The surface covered by this binder ran along the edge of a β-strand, over a neighbouring sheet face that mixed hydrophobic and polar side chains, and out to a loop bearing a leucine and an aspartate. It belonged to the target, a DUF6916 domain-containing protein from Methylosinus.

Target sequence: MSIHDIAPRPMTLDEFVPMIGQILLADCNPSPAALELVSAKPLTNHGLTARPPFHLVFRSAPEVLLLPGVYAMRCGEWGPDAIYIEQMASLGFDAPGHYYQAVFN

The starting design, an 89-residue minibinder: GIIVARPKKNGKYKDLLPPKAFLSYLDEEYSDETYIKAVRLAGKFLKALDNAKLSKEEIEDIKKYNIEIIRQAVKESPKAKKLLDEILA

Folding the sequences together gives this model.
């Protein structure tokens, strides 16, 4: 199966918790980008979602900026799976780089 | 230089994208010093973009996008907002 044909699927917070501190590879142009998963946390469920909502934070190295969009990502045997990310401010994070969030509602 | 990575557009998974947002989904309070640090980092990044191997139009679009992110992030800190305005002047 080509990574370009990956169908979206439901994901859960529990899939990501073991990957905290690990590197996911994002399939992108011009070349794959490394993203550290730095945070995986539940969000308050206001009764508006079909699944427990959660929030992920990724970090790229300072020399690499990922534009917002859907990236096929993998980490060891996890994935490839499609995740939408967008840049966020680096509030509360000390490691240098660019930070991104993914929201699962 | 800064390498700007872009998604490989594949039609199937883009239909599940959440709306584009500049909102914080984390309900956290930060000190003025944390906000100021974020502004200084944003300023360094904006300056470094001038040397990226991109067109002038692409650089300006990325700058505009990043300015909106940091402006929204620090709006509750008058000190950080003032510093941001000075950097952007």
């Amino acid at each position: 199966m080509s990574i370009h044909d990956i169908a979206p699927r439901p994901m859960t917070l529990d899939e990501f918790v073991p990957m905290i501190g690990q590197i996911l590879l994002a399939d992108c142009n011009p070349s794959p980008a490394a993203l550290e998963l730095v945070s995986a946390k539940p969000l308050t469920n206001h009764g508006l979602t079909a699944r427990p909502p959660f929030h992920l934070v990724f970090r790229s190295a300072p020399e690499v900026l990922l534009l917002p969009g859907v990236y096929a990502m993998r980490c060891g045997e996890w994935g490839p799976d499609a995740i939408y990310i967008e840049q966020m401010a680096s509030l509360g994070f000390d490691a240098p780089g660019h930070y991104y969030q993914a929201v699962f509602n | 230089g800064i390498i700007v990575a872009r998604p490989k557009k594949n039609g199937k998974y883009k239909d599940l994208l959440p709306p584009k947002a500049f909102l914080s989904y984390l309900d956290e309070e930060y000190s003025d010093e944390t906000y100021i640090k974020a502004v200084r980092l944003a300023g360094k990044f904006l300056k470094a973009l001038d040397n990226a191997k991109l067109s002038k139009e692409e650089i300006e679009d990325i700058k505009k996008y990043n300015i909106e992110i940091i402006r929204q992030a620090v709006k509750e800190s008058p000190k950080a907002k003032k510093l941001l305005d000075e950097i952007l002047a």

Every structure and outcome here is a computer prediction, with binding judged from a modelled interface and never measured.

In the starting complex, the binder's first strand paired with the target's backbone at E63, L65 and L67. A long binder loop then crossed the sheet, and two helices lay against the stretch from target Q87 to D94.

The first mutant, T34E, was predicted to improve binding. In the binder's first helix, T34 had rested against target L91, whereas the glutamate only grazed L91 and G92. Glutamate generally suits a helix better than threonine does, which may have helped, but the contacts did not explain the gain. This became the working design.

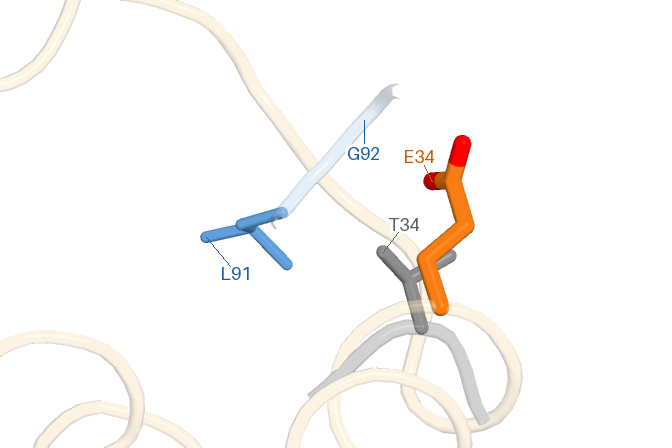
Binder mutation T34E beside target L91 and G92, with the old side chain in gray, the new one in orange and target residues in blue. Throughout, dashed lines are the polar contacts of just the one model drawn; the text goes by what most predictions agree on, which may be fewer bonds.

Next door in the same helix, Y35K was strongly disfavored by the calculation. The tyrosine had lain against target L91, and with lysine there the binder could not be placed reliably. Trading an aromatic ring for a flexible, charged chain probably deprived that leucine of useful cover, and Y35 was retained.

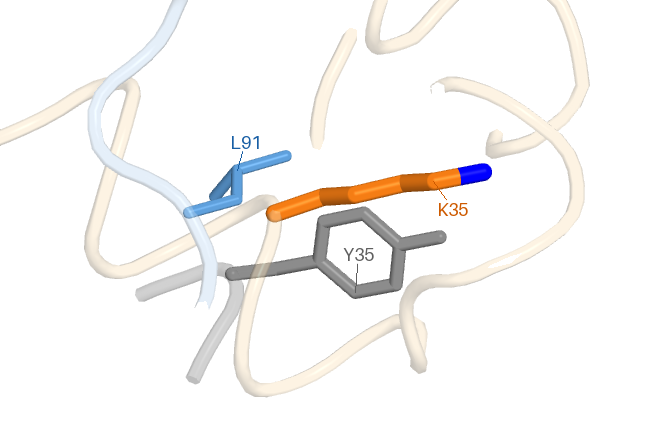
Binder mutation Y35K next to target L91.

K8P+S24I, both in the long loop, came out far behind in the prediction. Binder K8 had touched target D27 and C28 and formed a salt bridge with D27, while S24 had no lasting partner. The mutant gave no trustworthy bound structure, so neither change could be singled out, and the working design stayed as it was.

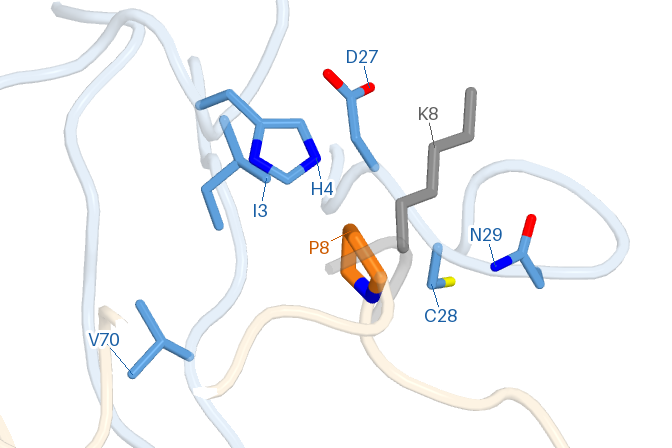
Binder mutation K8P among the target's I3, H4, D27, C28, N29 and V70.

K8P+S24I+L41E was a far better predicted binder than the working design, and all three mutations were carried forward. P8 gave up the salt bridge but stayed against target D27 and C28, and its backbone hydrogen-bonded to N29. Unlike the serine, I24 settled onto target L43 and H55, with backbone hydrogen bonds to H55 and Q101. Nearby, binder F22 gained a backbone hydrogen bond to Q101 and L23 met target M88 and Q101, although binder E28 lost its salt bridge to target K41.

Only L41E separated this mutant from the previous one, so it made the difference in this background. Yet position 41, in the first helix, merely brushed target S90 as either leucine or glutamate. Its effect may have been indirect, perhaps through how the helix and loop sat together.

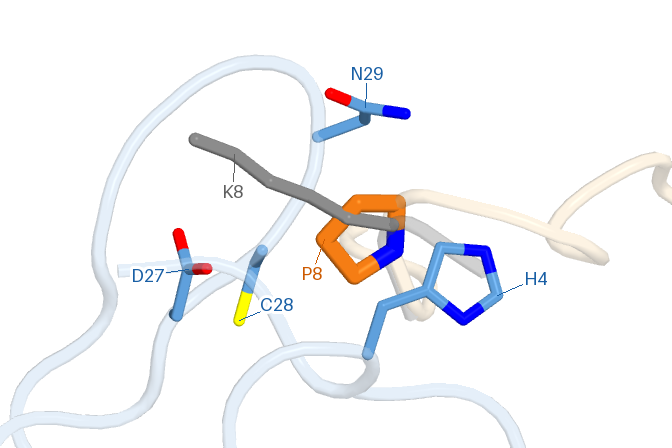
Binder mutation K8P with target H4, D27, C28 and N29.

G1P+P8A was expected to reduce affinity and was set aside. Position 1 hardly reached target E63 in either form. A8 kept the proline's contacts and added a backbone hydrogen bond with target D27, while contacts farther along the loop were reshuffled, with binder L23 leaving target Q101. Losing proline's rigidity could have outweighed the new bond, though G1P may also have contributed.

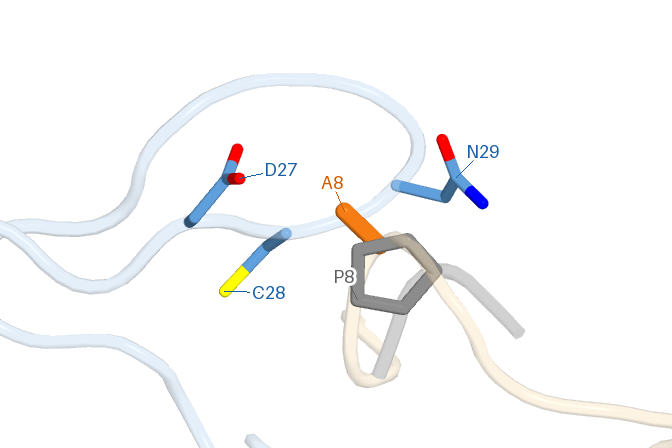
Binder mutation P8A alongside target D27, C28 and N29.

The calculation heavily disfavored P7V+Y13I+E41S, which was not kept. In the loop, binder P7 had fitted against target G69 and Y71, whereas Y13 only skimmed target L67, as E41 did S90. No dependable complex emerged. Removing a proline from beside an aromatic ring was one plausible cost, and losing the recently gained glutamate was another.

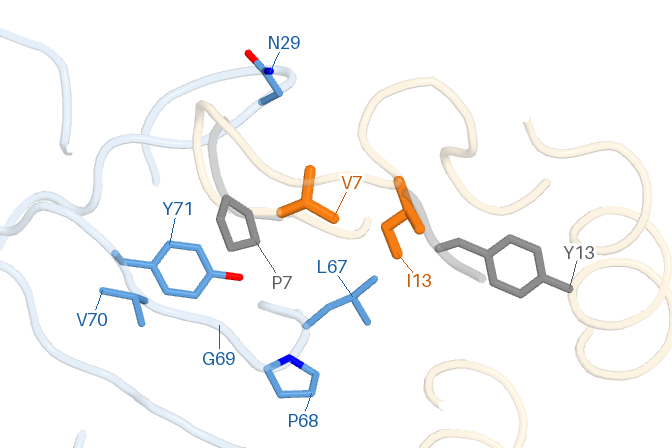
Binder mutations P7V and Y13I near target N29, L67, P68, G69, V70 and Y71.

Y30H+A73E was predicted to impair binding severely. The loop residue Y30 had covered target L91 and G92, and A73, in the second helix, had been at the fringe of A89 and L91. Both mutations brought more polar groups toward a nonpolar patch, a possible mismatch that could not be checked because the binding mode was uncertain. Neither was adopted.

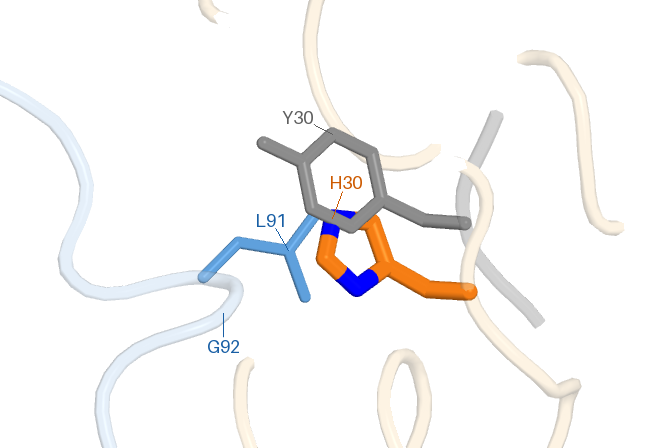
Binder mutation Y30H beside target L91 and G92.

K37L on its own made a much poorer predicted binder. From the first helix, the lysine had formed a salt bridge with target D94 and a hydrogen bond to its backbone. A leucine side chain can do neither, which likely explained why the mutant found no convincing placement. K37 stayed.

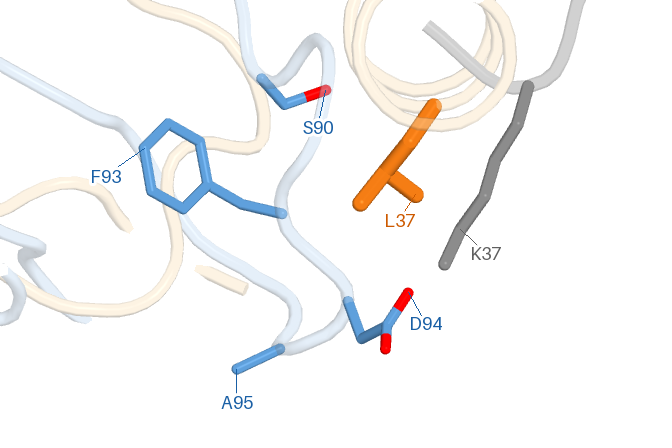
Binder mutation K37L, laid onto the earlier design's pose, with target S90, F93, D94 and A95.

The loop mutant P7L+Y25R also fell far behind in the prediction and was dropped. P7 had contacted target G69 and Y71. Binder Y25, originally on target L43, H55 and V103, by now lay against M88, A89 and L91 and hydrogen-bonded to the backbone of A89. Arginine may have suited that greasy site poorly, but without a reliable structure its effect could not be traced, and the proline was lost at the same time.

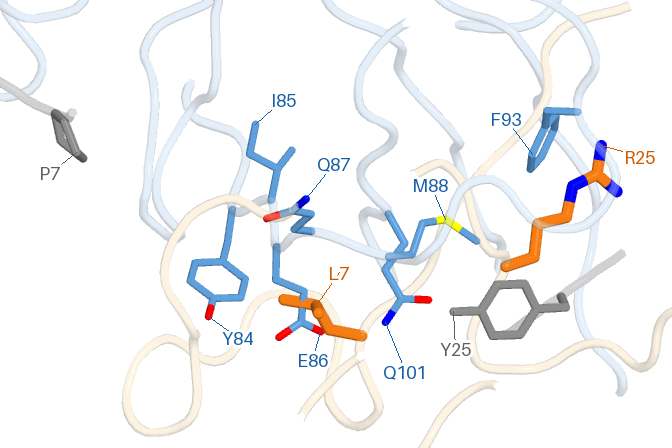
Binder mutations P7L and Y25R, laid onto the earlier design's pose, with target Y84 through M88, F93 and Q101.

I3Y+I24Q was disfavored, leaving the working design unchanged. On the binder's strand, Y3 preserved the isoleucine's backbone pairing and its contact with target P30, and added packing on V64 and hydrogen bonding to S31. Q24, however, let go of target L43, H55 and Q101, and binder F22 and L23 loosened their hold too. The loop's losses seemed to outweigh the strand's new contacts, although the mutations were not tested separately.

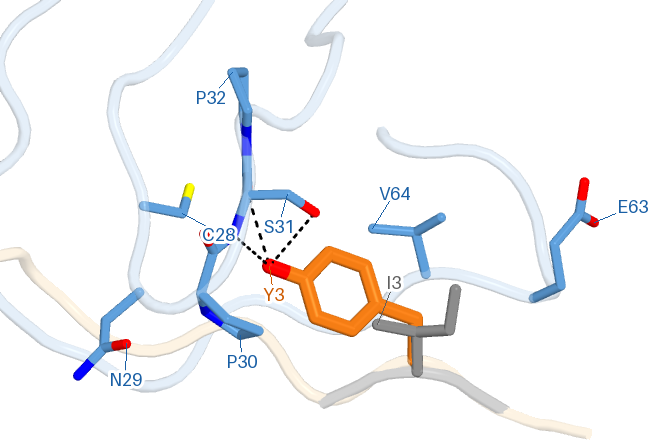
Binder mutation I3Y with target C28 through P32, E63 and V64.

I2L was expected to reduce affinity sharply and was rejected. Just ahead of the binder's strand, the leucine actually made fuller contact with target E63 than the isoleucine had. Far away, binder I24 gained target V103 but lost its backbone bond to H55, and F22 and L23 lost their contacts with target Q101. Those losses may have mattered, but nothing local explained how so modest a swap caused them.

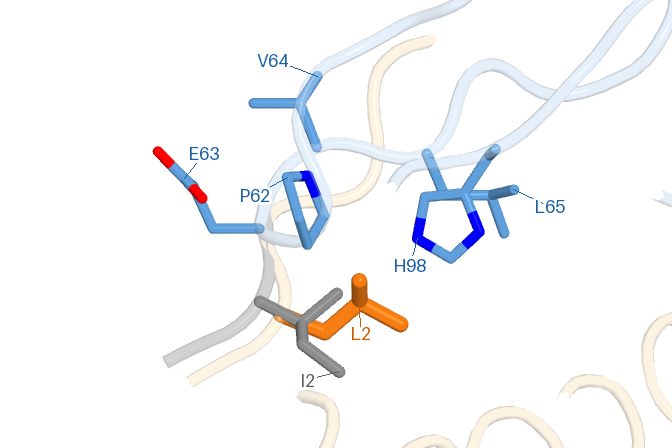
Binder mutation I2L near target P62, E63, V64, L65 and H98.

With P8L+I24S+Y30F, the design came out behind in the prediction, so none of the three was kept. F30 covered target L91 and G92 as the tyrosine had, and L8 lay along D27, C28 and N29 without the proline's backbone bond to N29. Returning to serine at position 24 released target L43, H55 and Q101, and binder F22 and L23 again lost contacts. As with glutamine, a polar residue there appeared less able to hold the loop on the sheet.

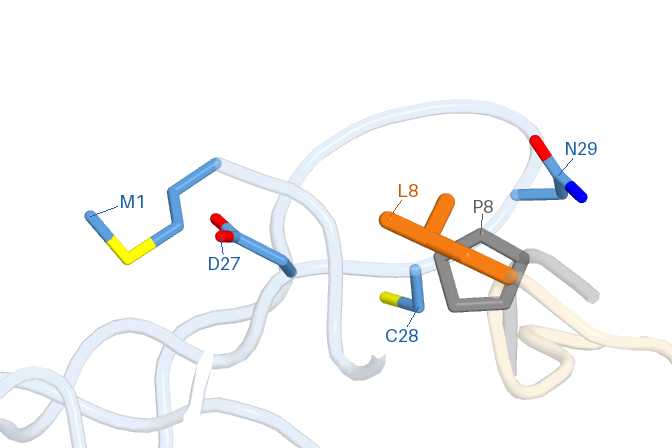
Binder mutation P8L beside target M1, D27, C28 and N29.

E34Y was predicted to impair binding greatly. The glutamate had only just reached target L91, yet tyrosine left the binder without a well-defined position on the target. So faint a contact did not explain the result, though the ring's bulk or the missing charge might have disturbed the first helix. E34 remained.

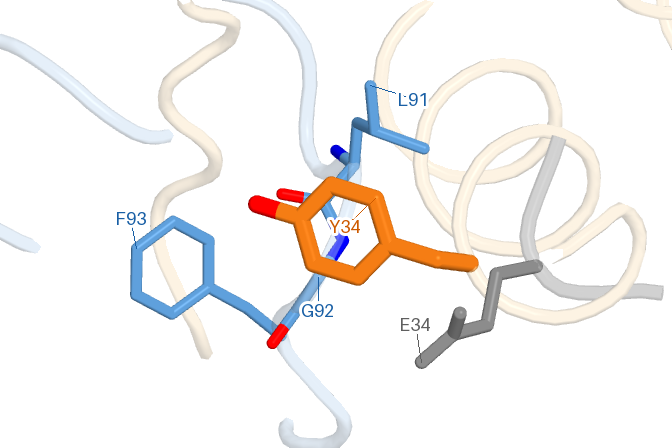
Binder mutation E34Y, laid onto the earlier design's pose, with target L91, G92 and F93.

K9D+F45L was expected to enhance affinity, and it became the working design. In the loop, K9 had leaned on target H4, whereas D9 hydrogen-bonded to target S2. In the first helix, L45 met target L65 and H98 just as the phenylalanine had. Binder I2, P18 and I24 picked up target L65, P68 and V103 respectively, while some contacts lapsed, including backbone bonds from binder A5 to target Y71 and from P8 to N29. Either the new polar bond or the smaller hydrophobic side chain could have been responsible.

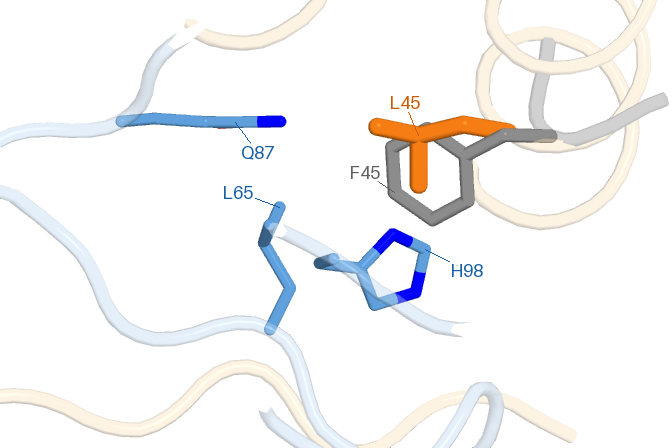
Binder mutation F45L with target L65, Q87 and H98.

G1H+V4R+Y65V was a much poorer predicted binder and was discarded. Position 1 remained marginal to target E63. On the strand, V4 had sat against target L67, but arginine only glanced off N29, P30 and L65. In the second helix, V65 kept the tyrosine's contact with target Q87 but no longer reached P68. The whole binder shifted, possibly because its nonpolar fit around target L67 and P68 had been disrupted from both sides.

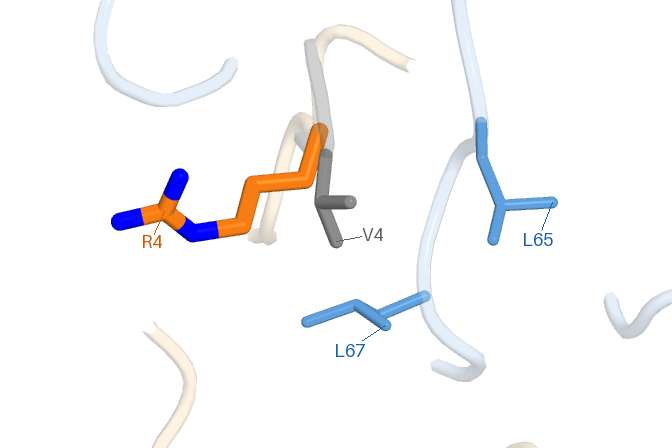
Binder mutation V4R next to target L65 and L67.

I24L+A38Y came out about level in the prediction and did not replace the working design. L24 held none of the isoleucine's contacts with target L43, H55, Q101 and V103. In the first helix, Y38 spread over target A89, S90 and L91, where alanine had met only L91, while binder Y25 lost A89 and L91. The new ring may have offset these losses, and the contacts of I24 were evidently dispensable in this combination.

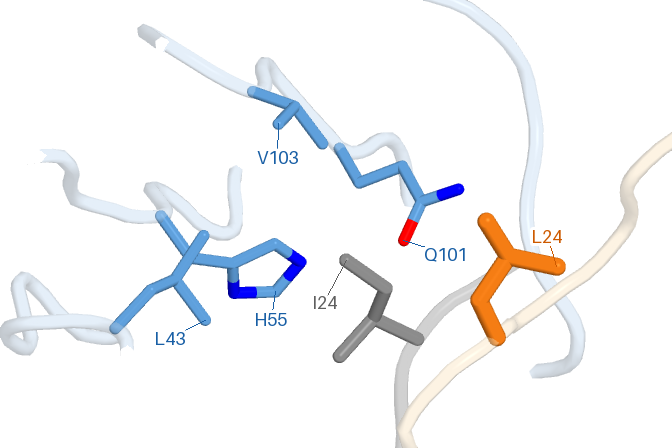
Binder mutation I24L with target L43, H55, Q101 and V103.

The best design overall carried K8P+K9D+S24I+T34E+L41E+F45L. It was a far better predicted binder than the starting design, and its interface was modelled with confidence.

Final sequence: GIIVARPPDNGKYKDLLPPKAFLIYLDEEYSDEEYIKAVREAGKLLKALDNAKLSKEEIEDIKKYNIEIIRQAVKESPKAKKLLDEILA

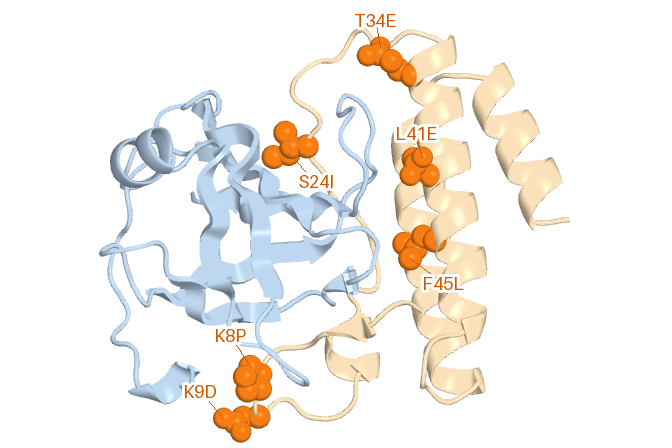
The whole final complex, with the target in pale blue, the binder in pale orange and side chains that differ from the start as orange spheres.

For this target, the predictions favored a binder that paired its backbone at positions 3 and 5 with target E63, L65 and L67, flanked by isoleucine at 2, valine at 4 and proline at 7. In the loop, they favored proline at 8 and aspartate at 9, followed by a hydrophobic F22, L23 and I24 segment hydrogen-bonded through its backbone to target H55 and Q101. Most of these preferences came from combined mutations, so individual credit remained uncertain.

Around target L91, the favored arrangement had aromatic rings at binder positions 25, 30 and 35, with lysine at 37 to meet target D94. Binder L45 covered target L65 and H98, while Y65, N66 and I69 gathered around target Q87. Glutamates at 34 and 41 were favored despite scarcely contacting the target. The calculations argued against putting charged or polar side chains in place of the nonpolar packing residues, against removing K37, and against assuming that a conservative swap or an extra local contact would improve predicted binding.